# Designing a minibinder for phosphopantetheine adenylyltransferase

How do you cover a surface where greasy side chains sit among charged ones? Burying nonpolar groups is favorable, but a polar group cut off from water needs a new partner. A site on phosphopantetheine adenylyltransferase from *Porphyromonas cangingivalis* poses just this problem.

The target sequence: MTNNEQTSPKVGIYAGSFDPFTIGHVDIVQRALRLVDTLHIVIGVNPRKASFIPSDERLKTIQELYSDNPHIVVALNEGLTATYAKANGATVLIRGIRNVTDMEYERSMADIHLTHFGLDTILLFSSPELAGISSSVVRELATFGEDYSRYIP

The starting binder, 65 residues long: DIIIEVAEELREADVDNPEFISLLDKLLEIYDGDDEDDEDISEILEELLQEVMEIKKEAEEERER

Predicted complex (target, then binder):
């Protein structure tokens, strides 16, 4: 198929607070890697919420999880994901969605990213058995002293 | 949904207007951190929507001459 020409790897961005990173996020990462050559897992700051896990700890944990995978880069980003994408040659934003009620929101944001940054968005539906797992559920369980270890990789 | 209203207004905004760019940056910041959370940002989004609508109103008044 190819003629020995070097092509640039397809670089995608999977951004989120990941507070904490869950088995639902693991599933999206695994599926995104079928679509891109390199995936950047970009940990963003959520200024409206106190962190459940400090950002440097989140970074370390996720980096360790994927330390054996040369196709994954994990980074902390305090700026816009779109700016990070441009600086790193990424052309695609990966988003996980759990159900169709998120679709209009995601469509509007995808339009903004495409219009203003030329950045396409790929939406991946959560696997049905994982759709009920979220960082919010984990944080809630932790608040009540409940065991959440089965939702963390 | 208020975040959809904000997104639609900013998508249609004149991208040469620095006030709209500033509001766009705020919306994108919220989106970037919202991988699964959709709680308790409604006041921020309402304020953002009001800012967008005020800028649009001022721009229309400037053009009606």
């Amino acid at each position: 198929m190819t003629n020995n020409e070097q092509t640039s790897p397809k670089v995608g961005i999977y951004a989120g607070s990941f507070d904490p990173f869950t088995i639902g996020h693991v599933d999206i990462v695994q599926r995104a890697l079928r679509l891109v050559d390199t995936l950047h897992i970009v940990i963003g700051v959520n200024p409206r919420k106190a962190s459940f896990i400090p950002s440097d700890e989140r970074l370390k944990t996720i980096q360790e999880l994927y330390s054996d995978n040369p196709h994954i880069v994990v980074a902390l980003n305090e700026g816009l994901t779109a700016t990070y994408a441009k600086a790193n040659g990424a052309t695609v934003l990966i988003r996980g969605i759990r159900n169709v009620t998120d679709m209009e929101y995601e469509r509007s944001m995808a339009d903004i990213h495409l219009t203003h940054f030329g950045l396409d968005t790929i939406l991946l539906f959560s696997s049905p058995e994982l759709a009920g797992i979220s960082s919010s559920v984990v944080r809630e369980l932790a608040t009540f002293g409940e065991d959440y270890s089965r939702y963390i990789p | 949904d208020i975040i959809i209203e904000v997104a639609e207004e900013l998508r249609e905004a004149d991208v040469d207007n620095p006030e709209f760019i500033s509001l766009l940056d705020k919306l994108l910041e919220i989106y970037d951190g919202d991988d699964e959370d959709d709680e308790d940002i409604s006041e921020i989004l309402e304020e953002l929507l009001q800012e967008v609508m005020e800028i649009k109103k001022e721009a229309e008044e400037e053009r009606e001459r």

All structures and outcomes here are computed predictions, untested by experiment. Each trial makes one or more swaps in the binder and is compared with the working design, the best so far.

## Trial 1: L28A

L28A is predicted to impair binding. The leucine, in binder helix 2, rests against target L80, H113 and F117. The variant cannot be placed reliably, but alanine is probably too small to fill that space.

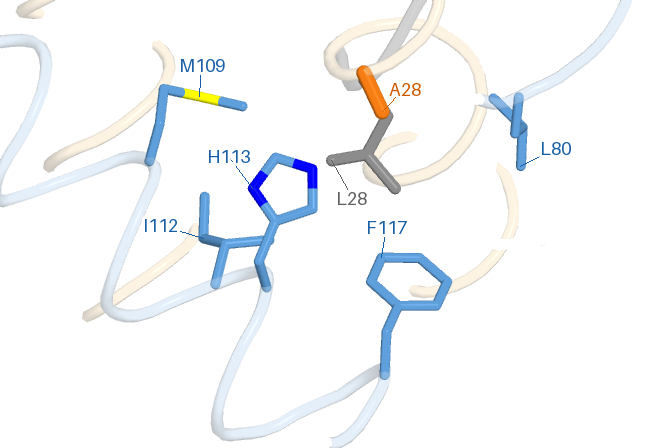
L28A near target L80, H113 and F117, with the old side chain gray, the new one orange and target residues blue. Each close-up shows one of several predicted models, with close polar atoms joined by dashes; the description keeps to bonds found in a majority of the models.

## Trial 2: D25Q

D25Q leaves the score essentially unchanged. The helix 2 aspartate lies against target L80, a contact that needs no charge. Where the neutral glutamine would sit is uncertain, as the pose is unreliable.

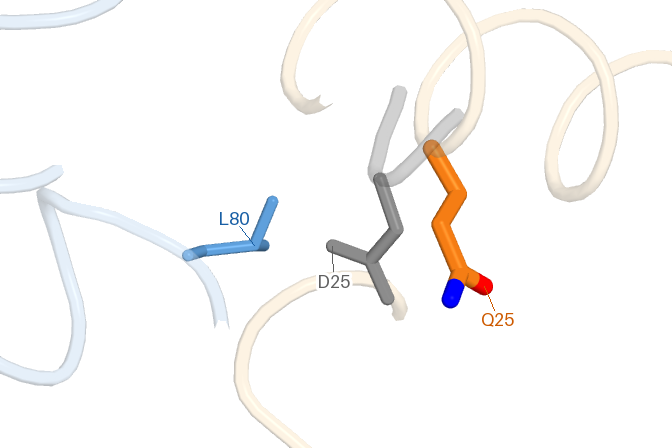
D25Q beside target L80.

## Trial 3: L24Q

With L24Q, predicted binding holds steady. Glutamine keeps the leucine's contacts from helix 2 to target I112 and H116, perhaps because it has similar reach. The backbone of binder Y31 gains a hydrogen bond to target R95.

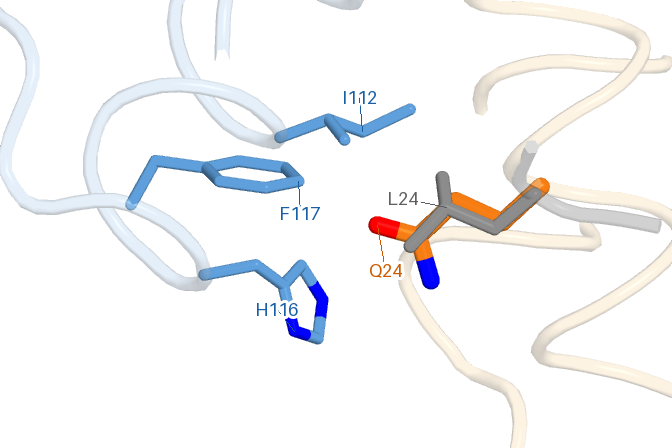
L24Q with target I112, H116 and F117.

## Trial 4: D32M

D32M is neither superior nor inferior by the score. The helix 2 aspartate hydrogen-bonds to the side chain and backbone of target T81. Methionine cannot reproduce that chemistry, and its uncertain pose leaves the tie unexplained.

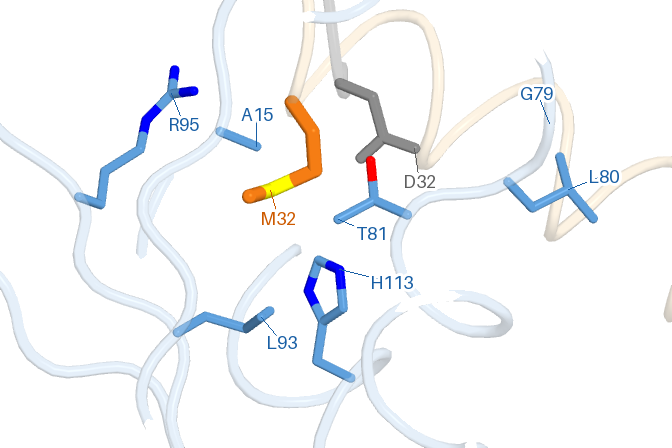
D32M near target L80, T81 and R95.

## Trial 5: R11V

R11V makes little difference to the modelled interaction. It removes a helix 1 arginine that touches target D111 and forms a salt bridge with it. No trustworthy pose emerges to show whether anything compensates.

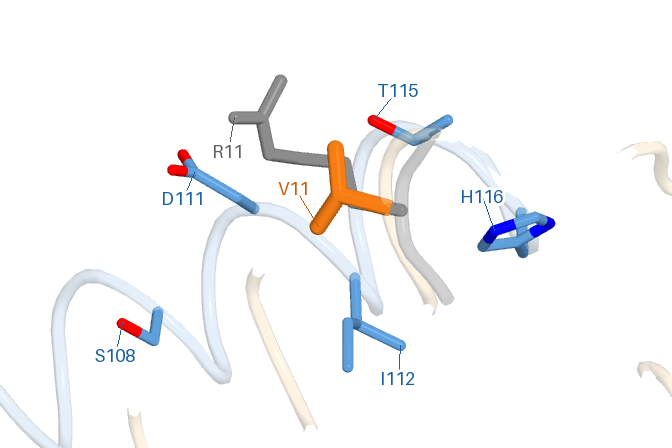
R11V near target D111, T115 and H116.

## Trial 6: I3T

I3T is expected to bind about as well as the working design. The isoleucine in helix 1 leans on target Y105. Threonine is smaller and more polar, but the model cannot settle on a placement for this variant.

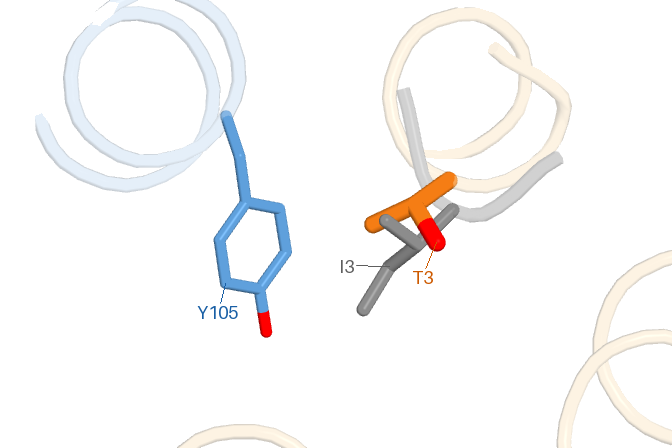
I3T beside target Y105.

## Trial 7: E36A

The score is much the same with E36A. This loop glutamate only grazes target R98, I133 and S136, and alanine only brushes R95. Binder Y31 gains a backbone hydrogen bond to target R95, while binder D37 loses its salt bridge to target R139, changes that may offset each other. The starting sequence remains the working design.

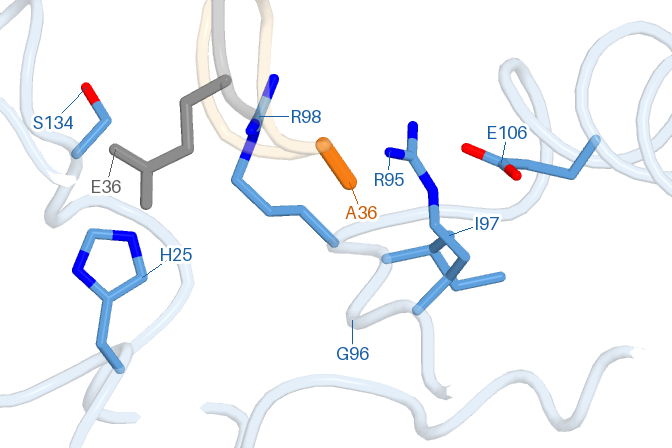
E36A near target R95, R98 and S134.

## Trial 8: I21Q

I21Q is predicted to boost binding and is carried forward. Neither residue at this helix 2 position keeps steady contact with the target, so any effect is presumably indirect. Binder Y31 gains its backbone bond to target R95, and binder V15 leaves target H116. That same bond appeared in neutral trials, so the contacts do not fully explain the gain.

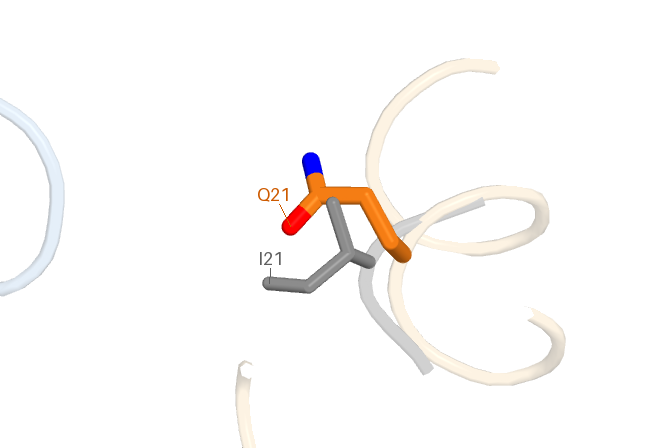
I21Q, with no target residue close enough to draw.

## Trial 9: E29K, G33D and E36I

With E29K, G33D and E36I together, the modelled interaction gets stronger, and all three join the working design. The binder shifts on the target. In helix 2, position 29 trades a salt bridge with target R48 for packing against L80. In the loop, position 33 trades a backbone hydrogen bond with target S17 for a salt bridge with K49. Position 36 gives up a backbone bond to target R98 and makes no lasting contact.

Binder D34 now hydrogen-bonds to both the side chain and backbone of target S17. Acidic groups plausibly suit this polar, basic region, but no single swap can be credited.

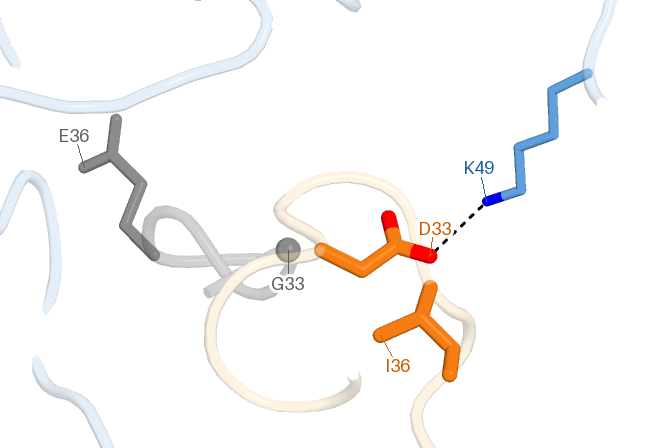
E36I and G33D with target K49, the old binder laid onto the new pose.

## Trial 10: Y31M

Y31M is expected to be a far weaker binder. The helix 2 tyrosine hydrogen-bonds to target R95 and E106 and nestles among those residues, Y105, M109 and H113. Methionine keeps only the packing against Y105 and M109, adding a backbone bond to Y105.

The pose shifts, and binder L27 loses target M109, although binder D34 picks up target G16 and H25. Tyrosine seems to meet both demands of this site, with a ring for burial and a hydroxyl for polar partners.

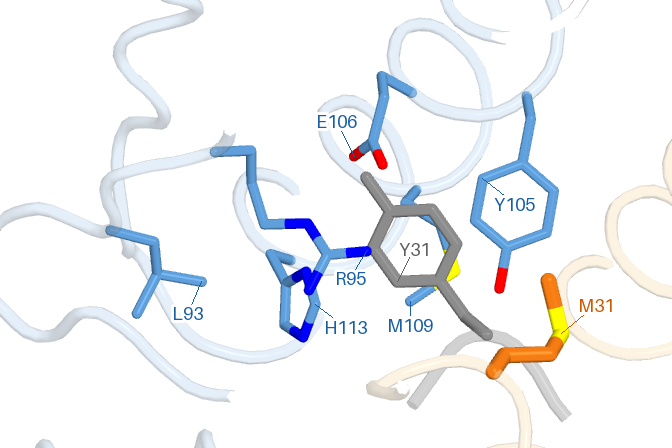
Y31M among target R95, Y105, E106, M109 and H113.

## Trial 11: D32E

D32E is markedly inferior by the score. Glutamate retains the aspartate's packing and hydrogen bonds with target T81. Elsewhere, binder L24 gains target F117, while binder D34 loses its bond to the backbone of target S17. The extra carbon may displace the neighboring loop, though these small changes hardly explain so large a drop. Methionine was tolerated in an earlier background, so length alone is no general rule.

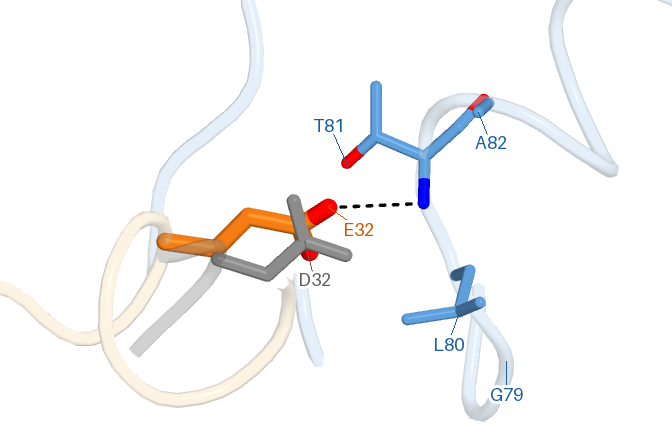
D32E near target G79, L80, T81 and A82.

## Trial 12: I4V

I4V is predicted to improve binding, and the working design takes it on. Both residues pack from helix 1 against target E104. Shedding one carbon may ease the fit beside that charged side chain, but the contacts show no clear reason.

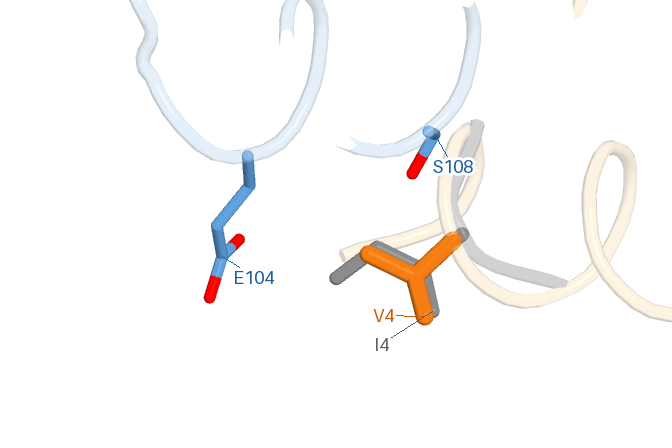
I4V with target E104 and S108.

## Trial 13: L24T, D25N and L28F

The helix 2 combination of L24T, D25N and L28F is predicted to diminish binding sharply. T24 loses target H116 and scarcely reaches I112, while N25 still lies against L80. F28 adds target M109 and I112 to the leucine's partners. Binder R11 loses its packing on target D111 and its backbone bond to H116. With the swaps made together, their shares of the loss are unclear.

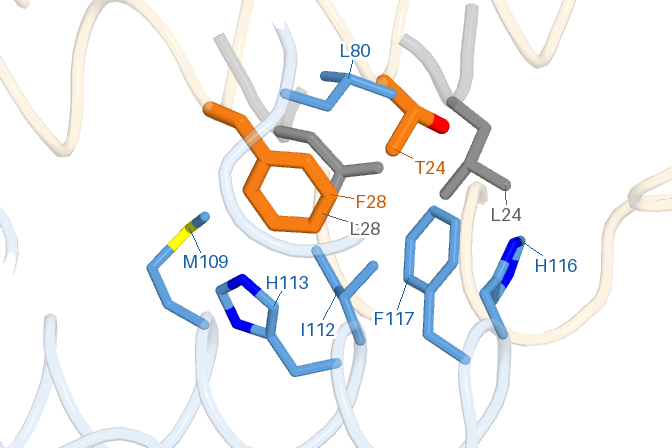
L28F and L24T near target L80, I112, H116 and F117.

## Trial 14: L28F

With L28F alone, the modelled interaction gets weaker. The ring again reaches target M109 and I112, and binder R11 loses the same contacts. Binder D32 also stops packing against target T81. Phenylalanine may prop the surfaces apart, and since alanine also fared poorly, leucine appears well sized here. The drop is smaller than in trial 13, suggesting that L24T, D25N or both added to that loss.

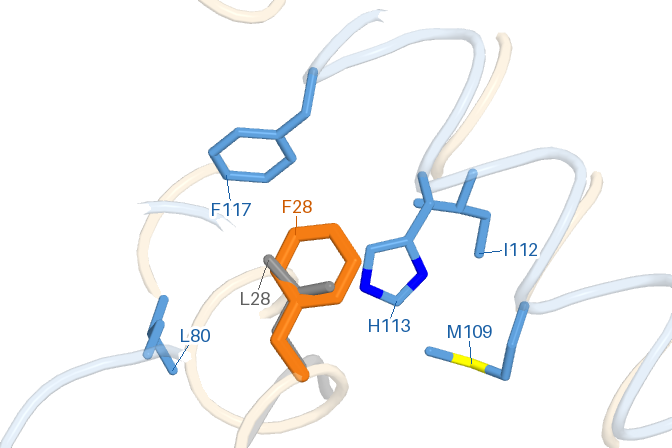
L28F among target L80, M109, I112, H113 and F117.

## Trial 15: K29Y

K29Y is superior by the score and enters the working design. Lysine touches target L80, whereas tyrosine covers both L80 and G79. Glycine has no side chain, so its exposed backbone may offer a good seat for a flat ring. Binder D34 also gains contact with target G16.

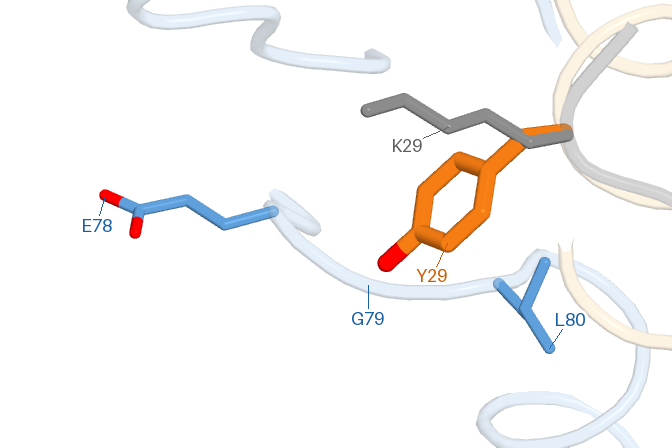
K29Y beside target E78, G79 and L80.

## Trial 16: R11Q

R11Q is expected to be a weaker binder. Here the arginine lies along target D111 and T115, and its backbone hydrogen-bonds to H116. Glutamine touches D111 and I112 and bonds to the backbone of D111, but the backbone bonds from binder positions 10 and 11 to target H116 both vanish. Arginine may help seat this end of helix 1 in the current pose, although valine was tolerated in the starting design.

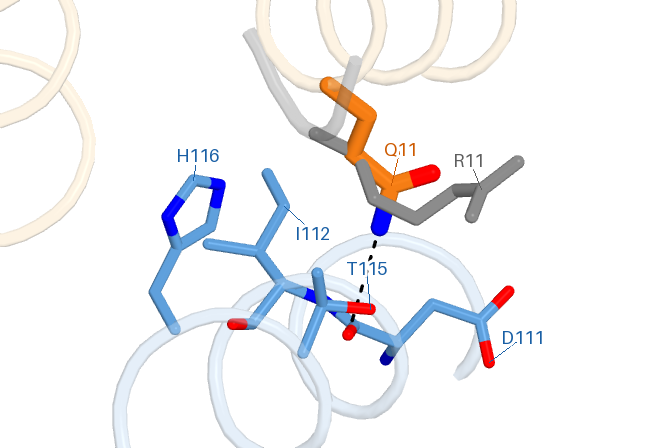
R11Q with target D111, I112, T115 and H116.

## Trial 17: I3T

Tried on the current working design, I3T is predicted to impair binding severely. The isoleucine now spans target E104, Y105 and S108, while threonine keeps only Y105. Binder I41, in helix 3, loses target Y105 too. The swap was neutral in trial 6, so its cost probably depends on how much surface the isoleucine covers in each design.

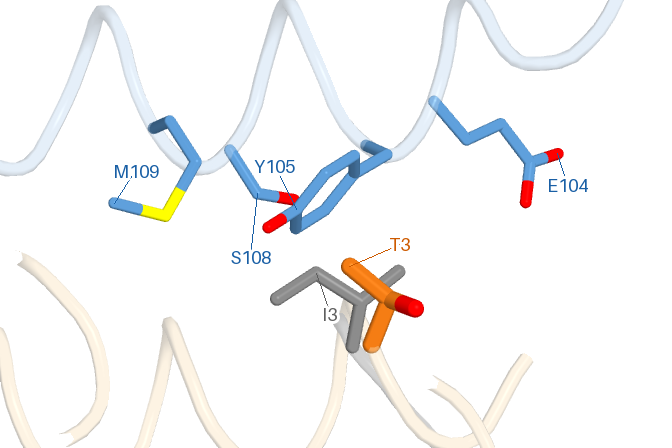
I3T near target E104, Y105, S108 and M109.

## Trial 18: D34P

The modelled interaction gets much weaker with D34P. The loop aspartate sits against target G16 and hydrogen-bonds to S17. Proline, which lacks a polar side chain and constrains the backbone, merely skims S17.

The disturbance seems to spread. Binder I3, D32 and I41 lose their packing against target S108, T81 and Y105, respectively, and binder D38 comes close to the like-charged target D102.

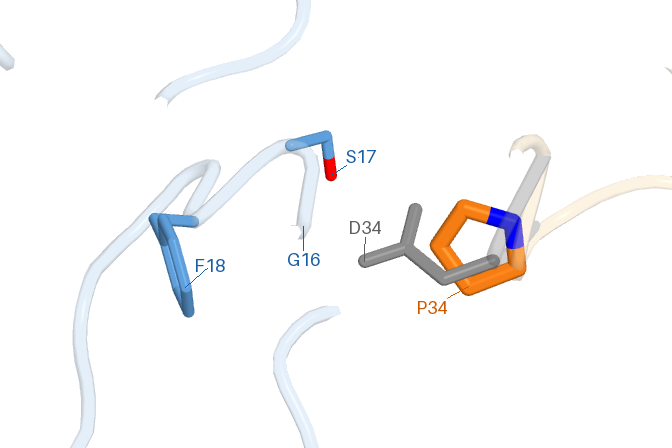
D34P beside target G16, S17 and F18.

## Trial 19: L24A

L24A is far inferior by the score. Leucine reaches target I112 and H116, but alanine makes no consistent contact, and the binder adopts a different pose. Since glutamine kept these contacts and was tolerated earlier, reach may matter more here than a purely nonpolar side chain.

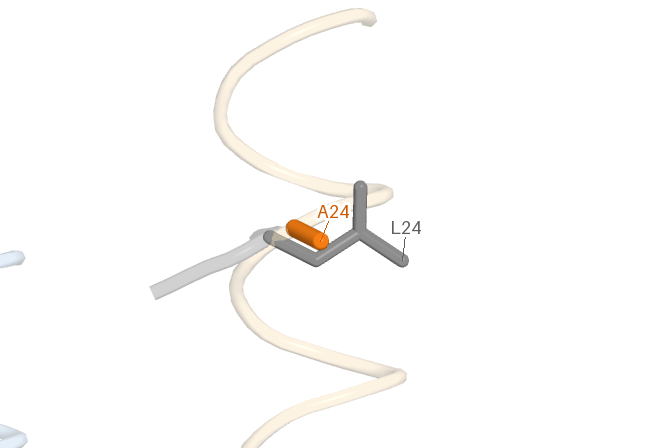
L24A, with the old binder laid onto the new pose and no target residue close enough to draw.

## The resulting design

The best design is the one from trial 15, carrying I4V, I21Q, E29Y, G33D and E36I. It is far superior to the start by the score, and its interface is predicted with confidence.

Its sequence: DIIVEVAEELREADVDNPEFQSLLDKLLYIYDDDDIDDEDISEILEELLQEVMEIKKEAEEERER

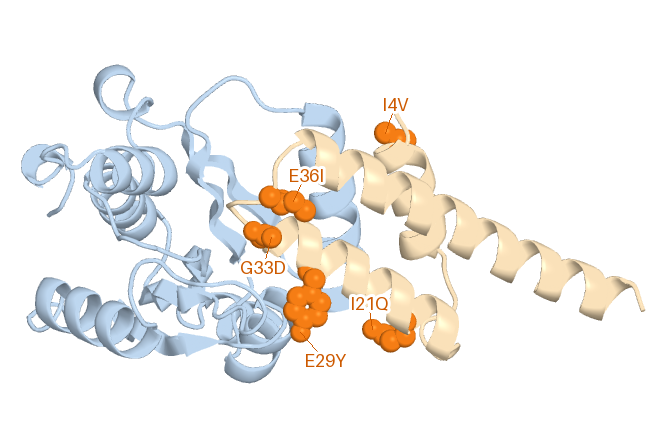
The whole complex, with the target pale blue, the binder pale orange and side chains that differ from the start as orange spheres.

## What this target wants

The predictions favor a closely fitted helix 2. Binder position 31 suits tyrosine, which combines packing with hydrogen bonds to target R95 and E106. Position 28 prefers leucine against target L80, H113 and F117, and position 24 needs enough length to reach target I112 and H116. At position 29, tyrosine is favored over lysine for covering target G79 and L80.

In helix 1, the favored choices are isoleucine at 3 against target Y105, valine at 4 beside target E104, and arginine at 11 along target D111 and T115. Around the loop, the predictions favor short acidic side chains, with binder D32 bonded to target T81 and binder D34 to target S17. Binder D33 and D35 pair with target K49, and D35 also with R139, though neither was tested alone.

The predictions argue against alanine at 24 or 28, phenylalanine at 28, methionine at 31 and proline at 34. In the refined interface, they also disfavor threonine at 3, glutamine at 11 and even the conservative glutamate at 32.